Engineer: The target is a STAS/SEC14 domain-containing protein from Methylomonas, possibly just one domain of it: MGYGLKWERIGVVKKFTEKVNDTEFMAATEDVQNNPNFGSILFVINDFSEVNDFEVTPPIIKAYFASVADAYRVNDKVKIAFITQDRELEAQINTFVHSSPLPYRSRVFKSVSEARNWCKGPKFKSP

The starting design is a 64-residue minibinder: MSPAERRFREARRRLREIFAANRAGNLDFDAEEILRRLRAGRDYRRENPGAGTFREVLEAPDPP

The two are predicted to dock like this:
């Protein structure tokens, strides 16, 4: 139970383990969005690959995506990735991604490497 | 207690209520209200570093 933040030069990885609930998910989100470096990063990765009990509720997930849209005013380049190999969790997250205010800013991947590649934006050398 | 601190404590209390209701299966909460409460807490903590982190203030023991 818990999460860790790993700040990288151009992004941050929120790594959750075992169980994640509303409090832990929003605590990690607040830690990132309230950090002075948030305005300069290109990605936020929500890594659920070691989570076996996902308990974040629909009202909180929807509020999270609304908060991401709000954070866009501070950083209009950031992309949000979710890492999971669980097909049911992927489908759940995609439901909220597709209904969010900024669906093109978020995507689910099976690995952190794929997410980093997507967040860097291959169309321009400096995304 | 200042008006700003009172609003912060009210937002914290409301978020704790919502989180507890969600755990009990009541999912009928407006995302815009949740976001408003999150913003109030964030704004206060930015101006008052001693108020504690989001997690520290929400993980206090549940009220009886």
């Amino acid at each position: 139970m818990g999460y860790g933040l790993k700040w990288e030069r151009i992004g941050v990885v929120k790594k959750f383990t075992e169980k994640v609930n509303d409090t832990e998910f929003m605590a990690a989100t607040e830690d990132v969005q309230n950090n002075p470096n948030f305005g300069s990063i290109l990605f936020v990765i929500n890594d659920f690959s070691e989570v076996n009990d996902f308990e974040v509720t629909p009202p909180i997930i929807k509020a999270y995506f609304a908060s991401v849209a709000d954070a866009y005013r501070v950083n209009d380049k950031v992309k949000i990735a979710f890492i999971t190999q669980d097909r049911e969790l992927e489908a759940q997250i995609n439901t909220f991604v597709h209904s969010s205010p900024l669906p093109y800013r978020s995507r689910v991947f099976k690995s952190v490497s794929e997410a980093r590649n997507w967040c860097k934006g291959p169309k321009f050398k400096s995304p | 207690m200042s008006p700003a601190e009172r609003r912060f404590r009210e937002a914290r209390r409301r978020l704790r209520e919502i989180f507890a209701a969600n755990r009990a299966g009541n999912l009928d909460f407006d995302a815009e209200e949740i976001l408003r409460r999150l913003r109030a807490g964030r704004d206060y903590r930015r101006e008052n570093p001693g108020a504690g982190t989001f997690r520290e203030v929400l993980e206090a023991p549940d009220p009886p």

How does it sit?

Analyst: Every structure and outcome here is computed, not measured. The binder's first helix and following loop lie against target D22, T23, M26 and T57 to I60. Its second helix runs along target P59 to S67 and extends arginines toward target E30, Q33, N34 and D70. Its third helix meets the target between T23 and E30.

Engineer: What does the swap N22->L do?

Analyst: Binder N22, in the first helix, hydrogen-bonds to target D22 and T57. The swap is expected to help. Leucine gives up those bonds and rests against target T57, P59 and I60, suggesting that covering this largely nonpolar patch is worth more. This variant becomes the running best.

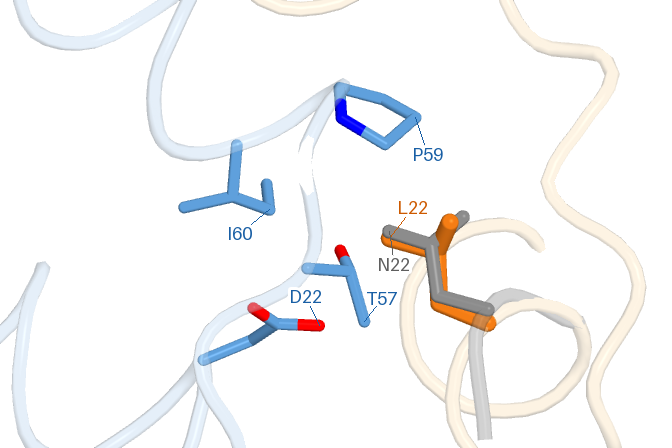
N22->L near target D22, T57, P59 and I60, with the old side chain gray, the new one orange and target residues blue. Here and below, any dashes link polar atoms that lie close in one sampled model; only those that persist from model to model count as bonds in the text.

Engineer: What about A31->V together with L35->I?

Analyst: In the binder's second helix, A31 touches target K62 and A63, and L35 touches target A66 and S67. The modelled interface holds about level. Valine adds target P59 and isoleucine trades target S67 for A63, while some contacts elsewhere disappear. Gains and losses may cancel, and neither swap is kept.

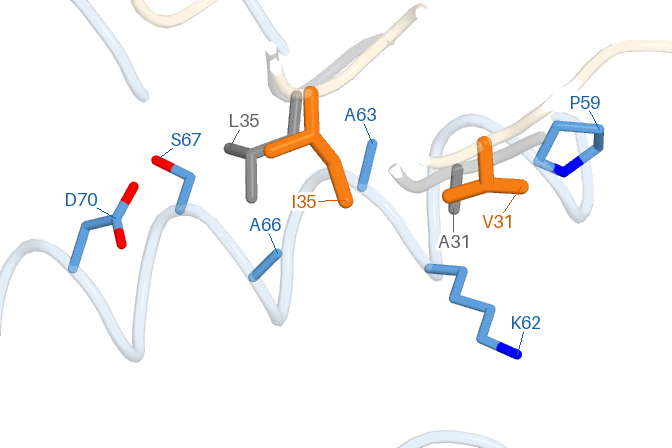
A31->V and L35->I beside target P59, K62, A63, A66 and S67.

Engineer: And L22->S?

Analyst: Binder L22 covers target T57, P59 and I60. With serine, the modelled interface deteriorates sharply. Serine hydrogen-bonds to target D22 but leaves that patch, and binder L27 and I34 lose target P59. One polar bond apparently cannot replace the nonpolar packing, so leucine stays.

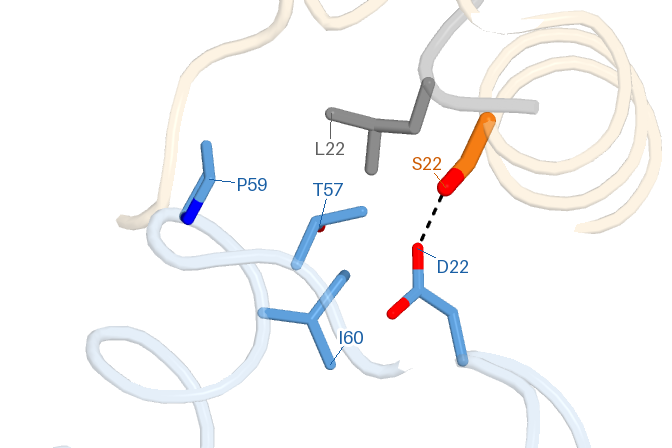
L22->S with target D22, T57, P59 and I60.

Engineer: How does F29->Y fare?

Analyst: Binder F29, in a loop, only grazes target P59. The modelled interface improves, and tyrosine joins the running best. It makes the same glancing contact, so the contacts do not explain the gain.

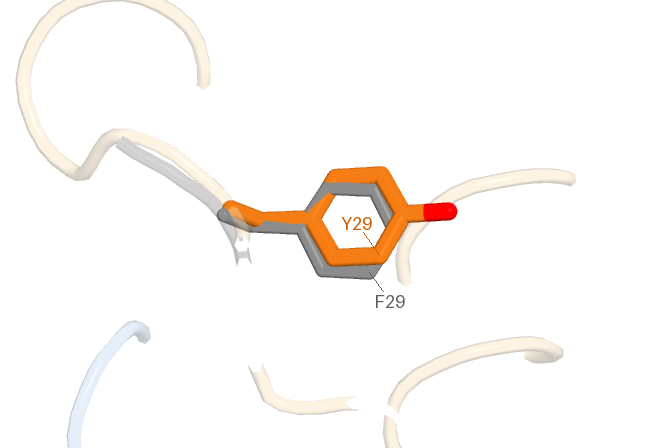
F29->Y, with no target residue close enough to be drawn.

Engineer: What happens with L27->T in that loop?

Analyst: Binder L27 leans on target T57 and P59. This swap is expected to hurt and is dropped. Threonine keeps only P59, probably because it is too short to span both.

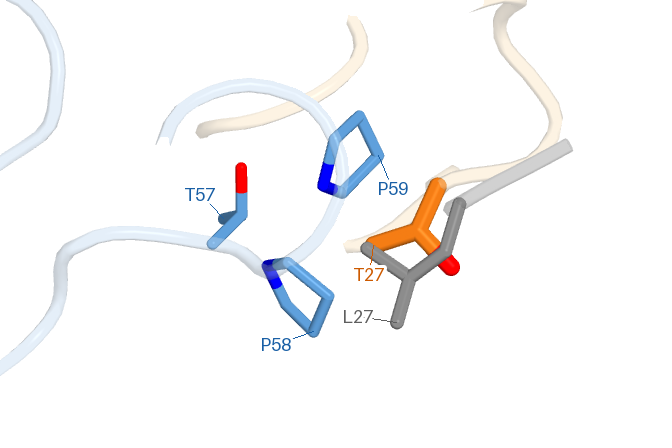
L27->T beside target T57, P58 and P59.

Engineer: And L27->I?

Analyst: Starting again from leucine against target T57 and P59, the modelled interface deteriorates. Isoleucine also loses T57, despite being similarly nonpolar. Both replacements branch next to the backbone, so leucine's shape and reach seem to matter, and it stays.

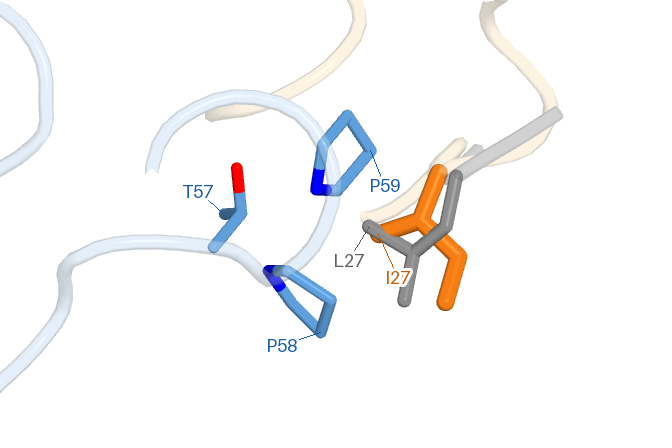
L27->I beside target T57, P58 and P59.

Engineer: What does L35->H do?

Analyst: Binder L35 sits against target A66 and S67. Histidine is expected to help. It keeps both contacts, adds target A63 and hydrogen-bonds to target D70, though binder R42 loses its bond to target Q33. A ring that can both pack and donate a hydrogen bond plausibly suits this border between small residues and an acid. It is carried forward.

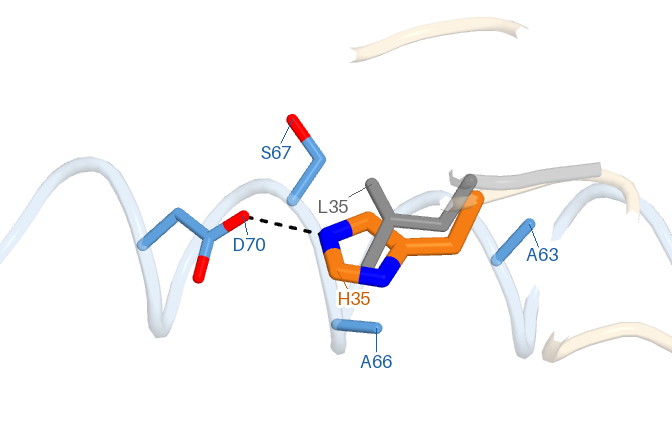
L35->H with target A63, A66, S67 and D70.

Engineer: How about L38->I with G41->L?

Analyst: In the second helix, binder L38 only brushes target M26, E30 and A63, and binder G41 has no consistent target contact. The modelled interface improves, and both swaps enter the running best. Isoleucine settles against target M26 and E30, while L41 still has no steady partner. New salt bridges join binder R42 to target D70 and binder R45 to target D31, though a few packing contacts go. A closer fit or a steadier helix without glycine could contribute, but neither swap can be credited alone.

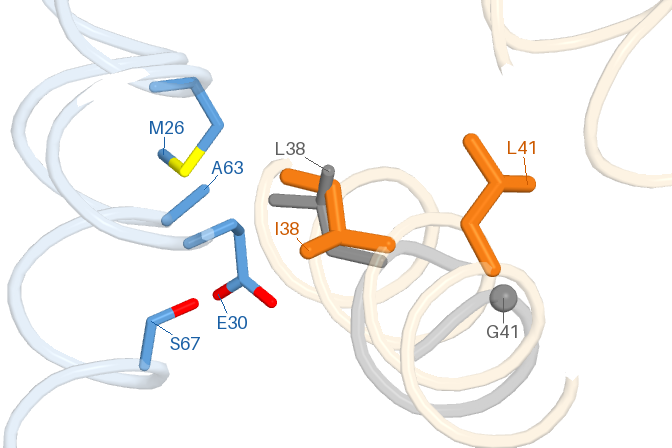
L38->I and G41->L with target M26, E30, A63 and S67.

Engineer: What about A31->L?

Analyst: Binder A31 now touches only target K62. Leucine is expected to hurt badly and is not kept. It gains no new partner, while binder I34 loses target P59 and I60, and binder L27 loses target T57. The extra bulk probably shifts the neighboring packing.

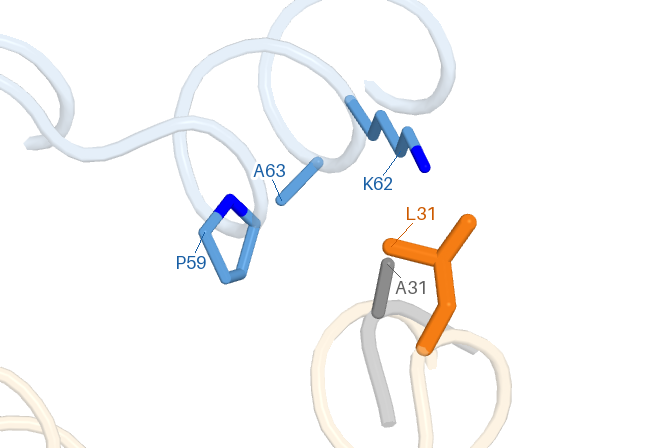
A31->L near target P59, K62 and A63.

Engineer: And F19->V combined with R42->K?

Analyst: Binder F19, in the first helix, lies on target D22, T23 and I60. Binder R42, in the second, forms salt bridges with target E30 and D70 and a hydrogen bond with target S67. The modelled interface deteriorates greatly. Valine scarcely reaches target T23 and M26, and lysine only skims target E30, Q33 and N34. Lost aromatic bulk and lost bridges are both plausible causes, which this variant cannot separate. Both swaps are dropped.

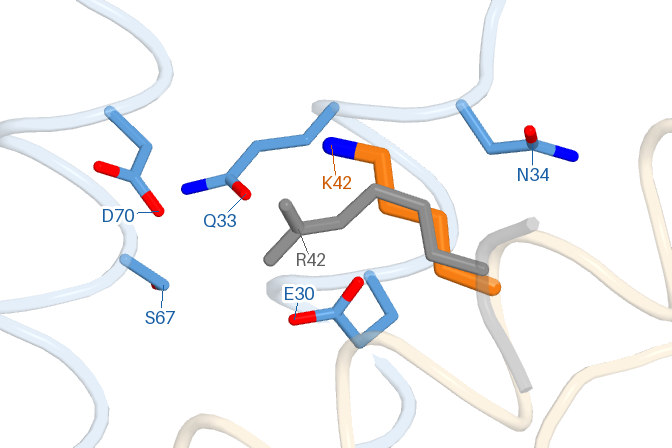
R42->K with target E30, Q33, N34, S67 and D70.

Engineer: What does R45->H do?

Analyst: Binder R45, further along the second helix, pairs with target D31 and touches target N34. The swap is expected to hurt, so arginine stays. Histidine hardly meets N34, and binder R46 loses its hydrogen bond to that residue. A shorter, mostly neutral side chain probably cannot replace the salt bridge.

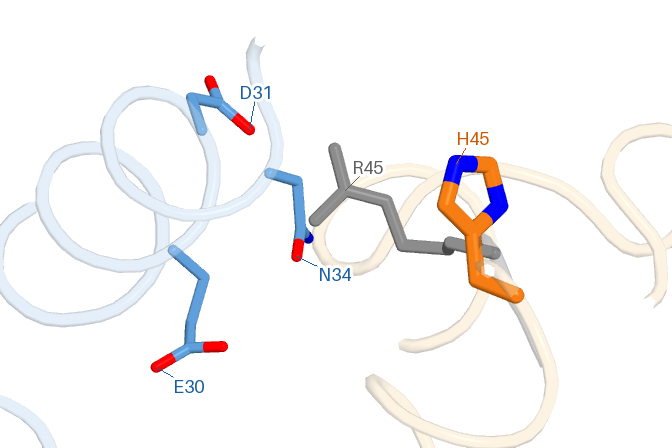
R45->H beside target E30, D31 and N34.

Engineer: How does R42->L fare?

Analyst: Binder R42 links target E30, S67 and D70. With leucine, the modelled interface deteriorates severely. Leucine merely rests against E30, and binder R46 again loses its bond to target N34. This single swap suggests that arginine's polar network across two target helices matters in itself. The running best is unchanged.

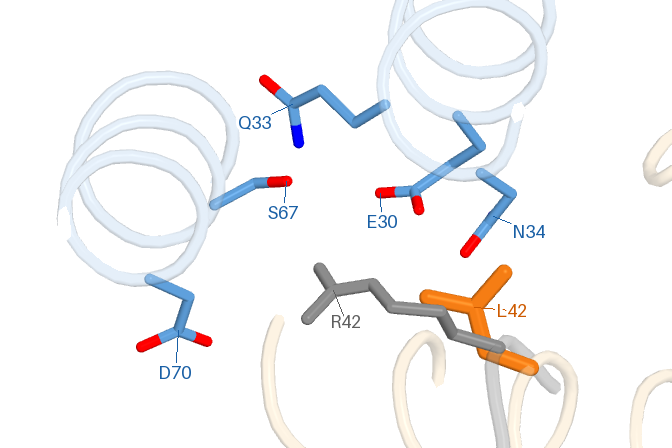
R42->L with target E30, Q33, N34, S67 and D70.

Engineer: What if L22->N restores the starting residue?

Analyst: In the running best, binder L22 contacts target P59 and I60. Going back is expected to hurt. Asparagine recovers its hydrogen bonds to target D22 and T57 but leaves the nonpolar pair, again suggesting that packing counts for more here. Leucine remains.

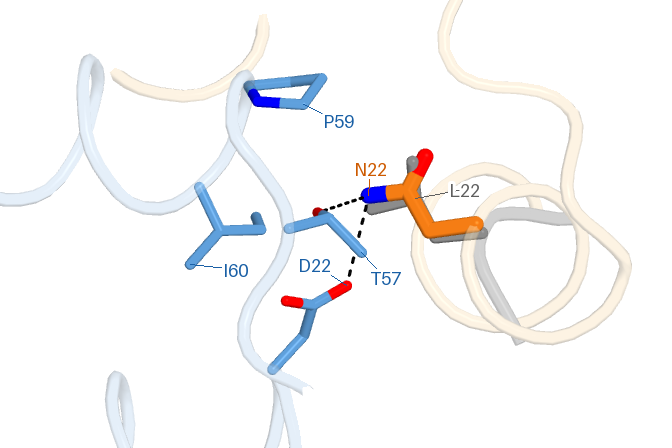
L22->N near target D22, T57, P59 and I60.

Engineer: And R42->D with T53->N?

Analyst: Binder R42 bridges target E30 and D70, while binder T53, in a loop, just grazes target D31. The pair is expected to hurt a great deal and is discarded. Aspartate loses the bridges and puts a negative charge beside target E30, while asparagine stays marginal. Position 42 is the likelier cause, given the leucine variant there, though T53->N is never seen alone.

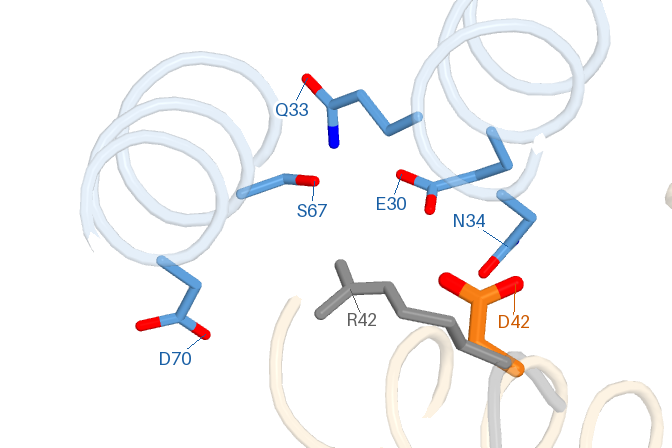
R42->D with target E30, Q33, N34, S67 and D70.

Engineer: What about R45->Y?

Analyst: Binder R45 has its salt bridge to target D31 and its contact with target N34. The modelled interface deteriorates steeply. Tyrosine hydrogen-bonds to target E30 and N34, but these neutral bonds apparently do not make up for the charge pair. Arginine is retained.

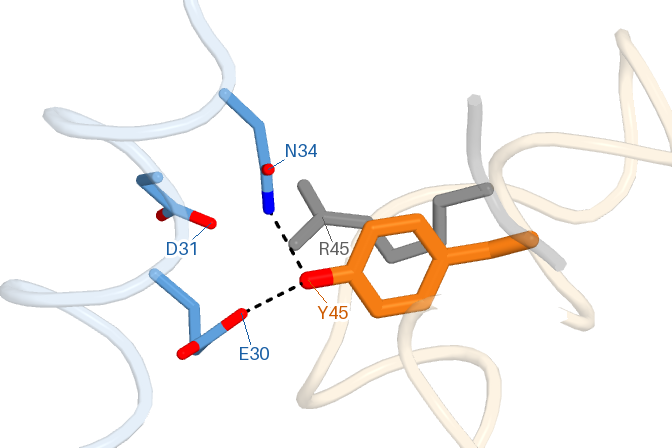
R45->Y beside target E30, D31 and N34.

Engineer: How about A31->F with L58->H?

Analyst: Binder A31 touches target K62, and binder L58, in the third helix, lightly brushes target T23. Together the swaps are expected to hurt severely, and neither is kept. The binder cannot be placed reliably, so there are no new contacts to interpret. Crowding at position 31 would fit the leucine variant there, but L58->H may contribute.

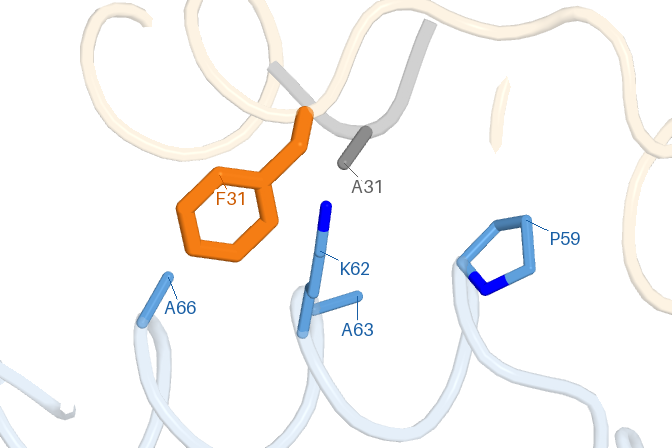
A31->F near target P59, K62, A63 and A66.

Engineer: Which design is best overall?

Analyst: The one carrying N22->L, F29->Y, L35->H, L38->I and G41->L: MSPAERRFREARRRLREIFAALRAGNLDYDAEEIHRRIRALRDYRRENPGAGTFREVLEAPDPP

Its modelled interface improves greatly on the start and is predicted with confidence.

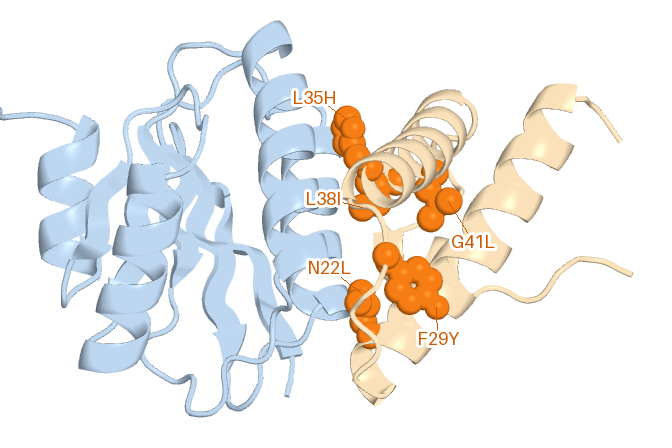
The whole final complex, with the target pale blue, the binder pale orange and side chains that differ from the start as orange spheres.

Engineer: So what does this target want from a binder?

Analyst: The predictions favor nonpolar cover around target T57 to A63, supplied by binder F19, L22, L27 and I34. Binder I38 and F54 add packing around target M26, A27 and E30. For the target's acids, they favor arginine at binder position 42 between target E30 and D70, arginine at 45 facing target D31, and histidine at 35 joining binder R39 at target D70. Binder Y29 is favored for unclear reasons, and I38 and L41 are supported only as a pair.

On the binder, the predictions argue against small polar residues at 22, threonine or isoleucine at 27, residues as large as leucine at 31, and replacing the arginine at 42 or 45. In these models, a new hydrogen bond does not pay when it costs a nonpolar patch or a salt bridge.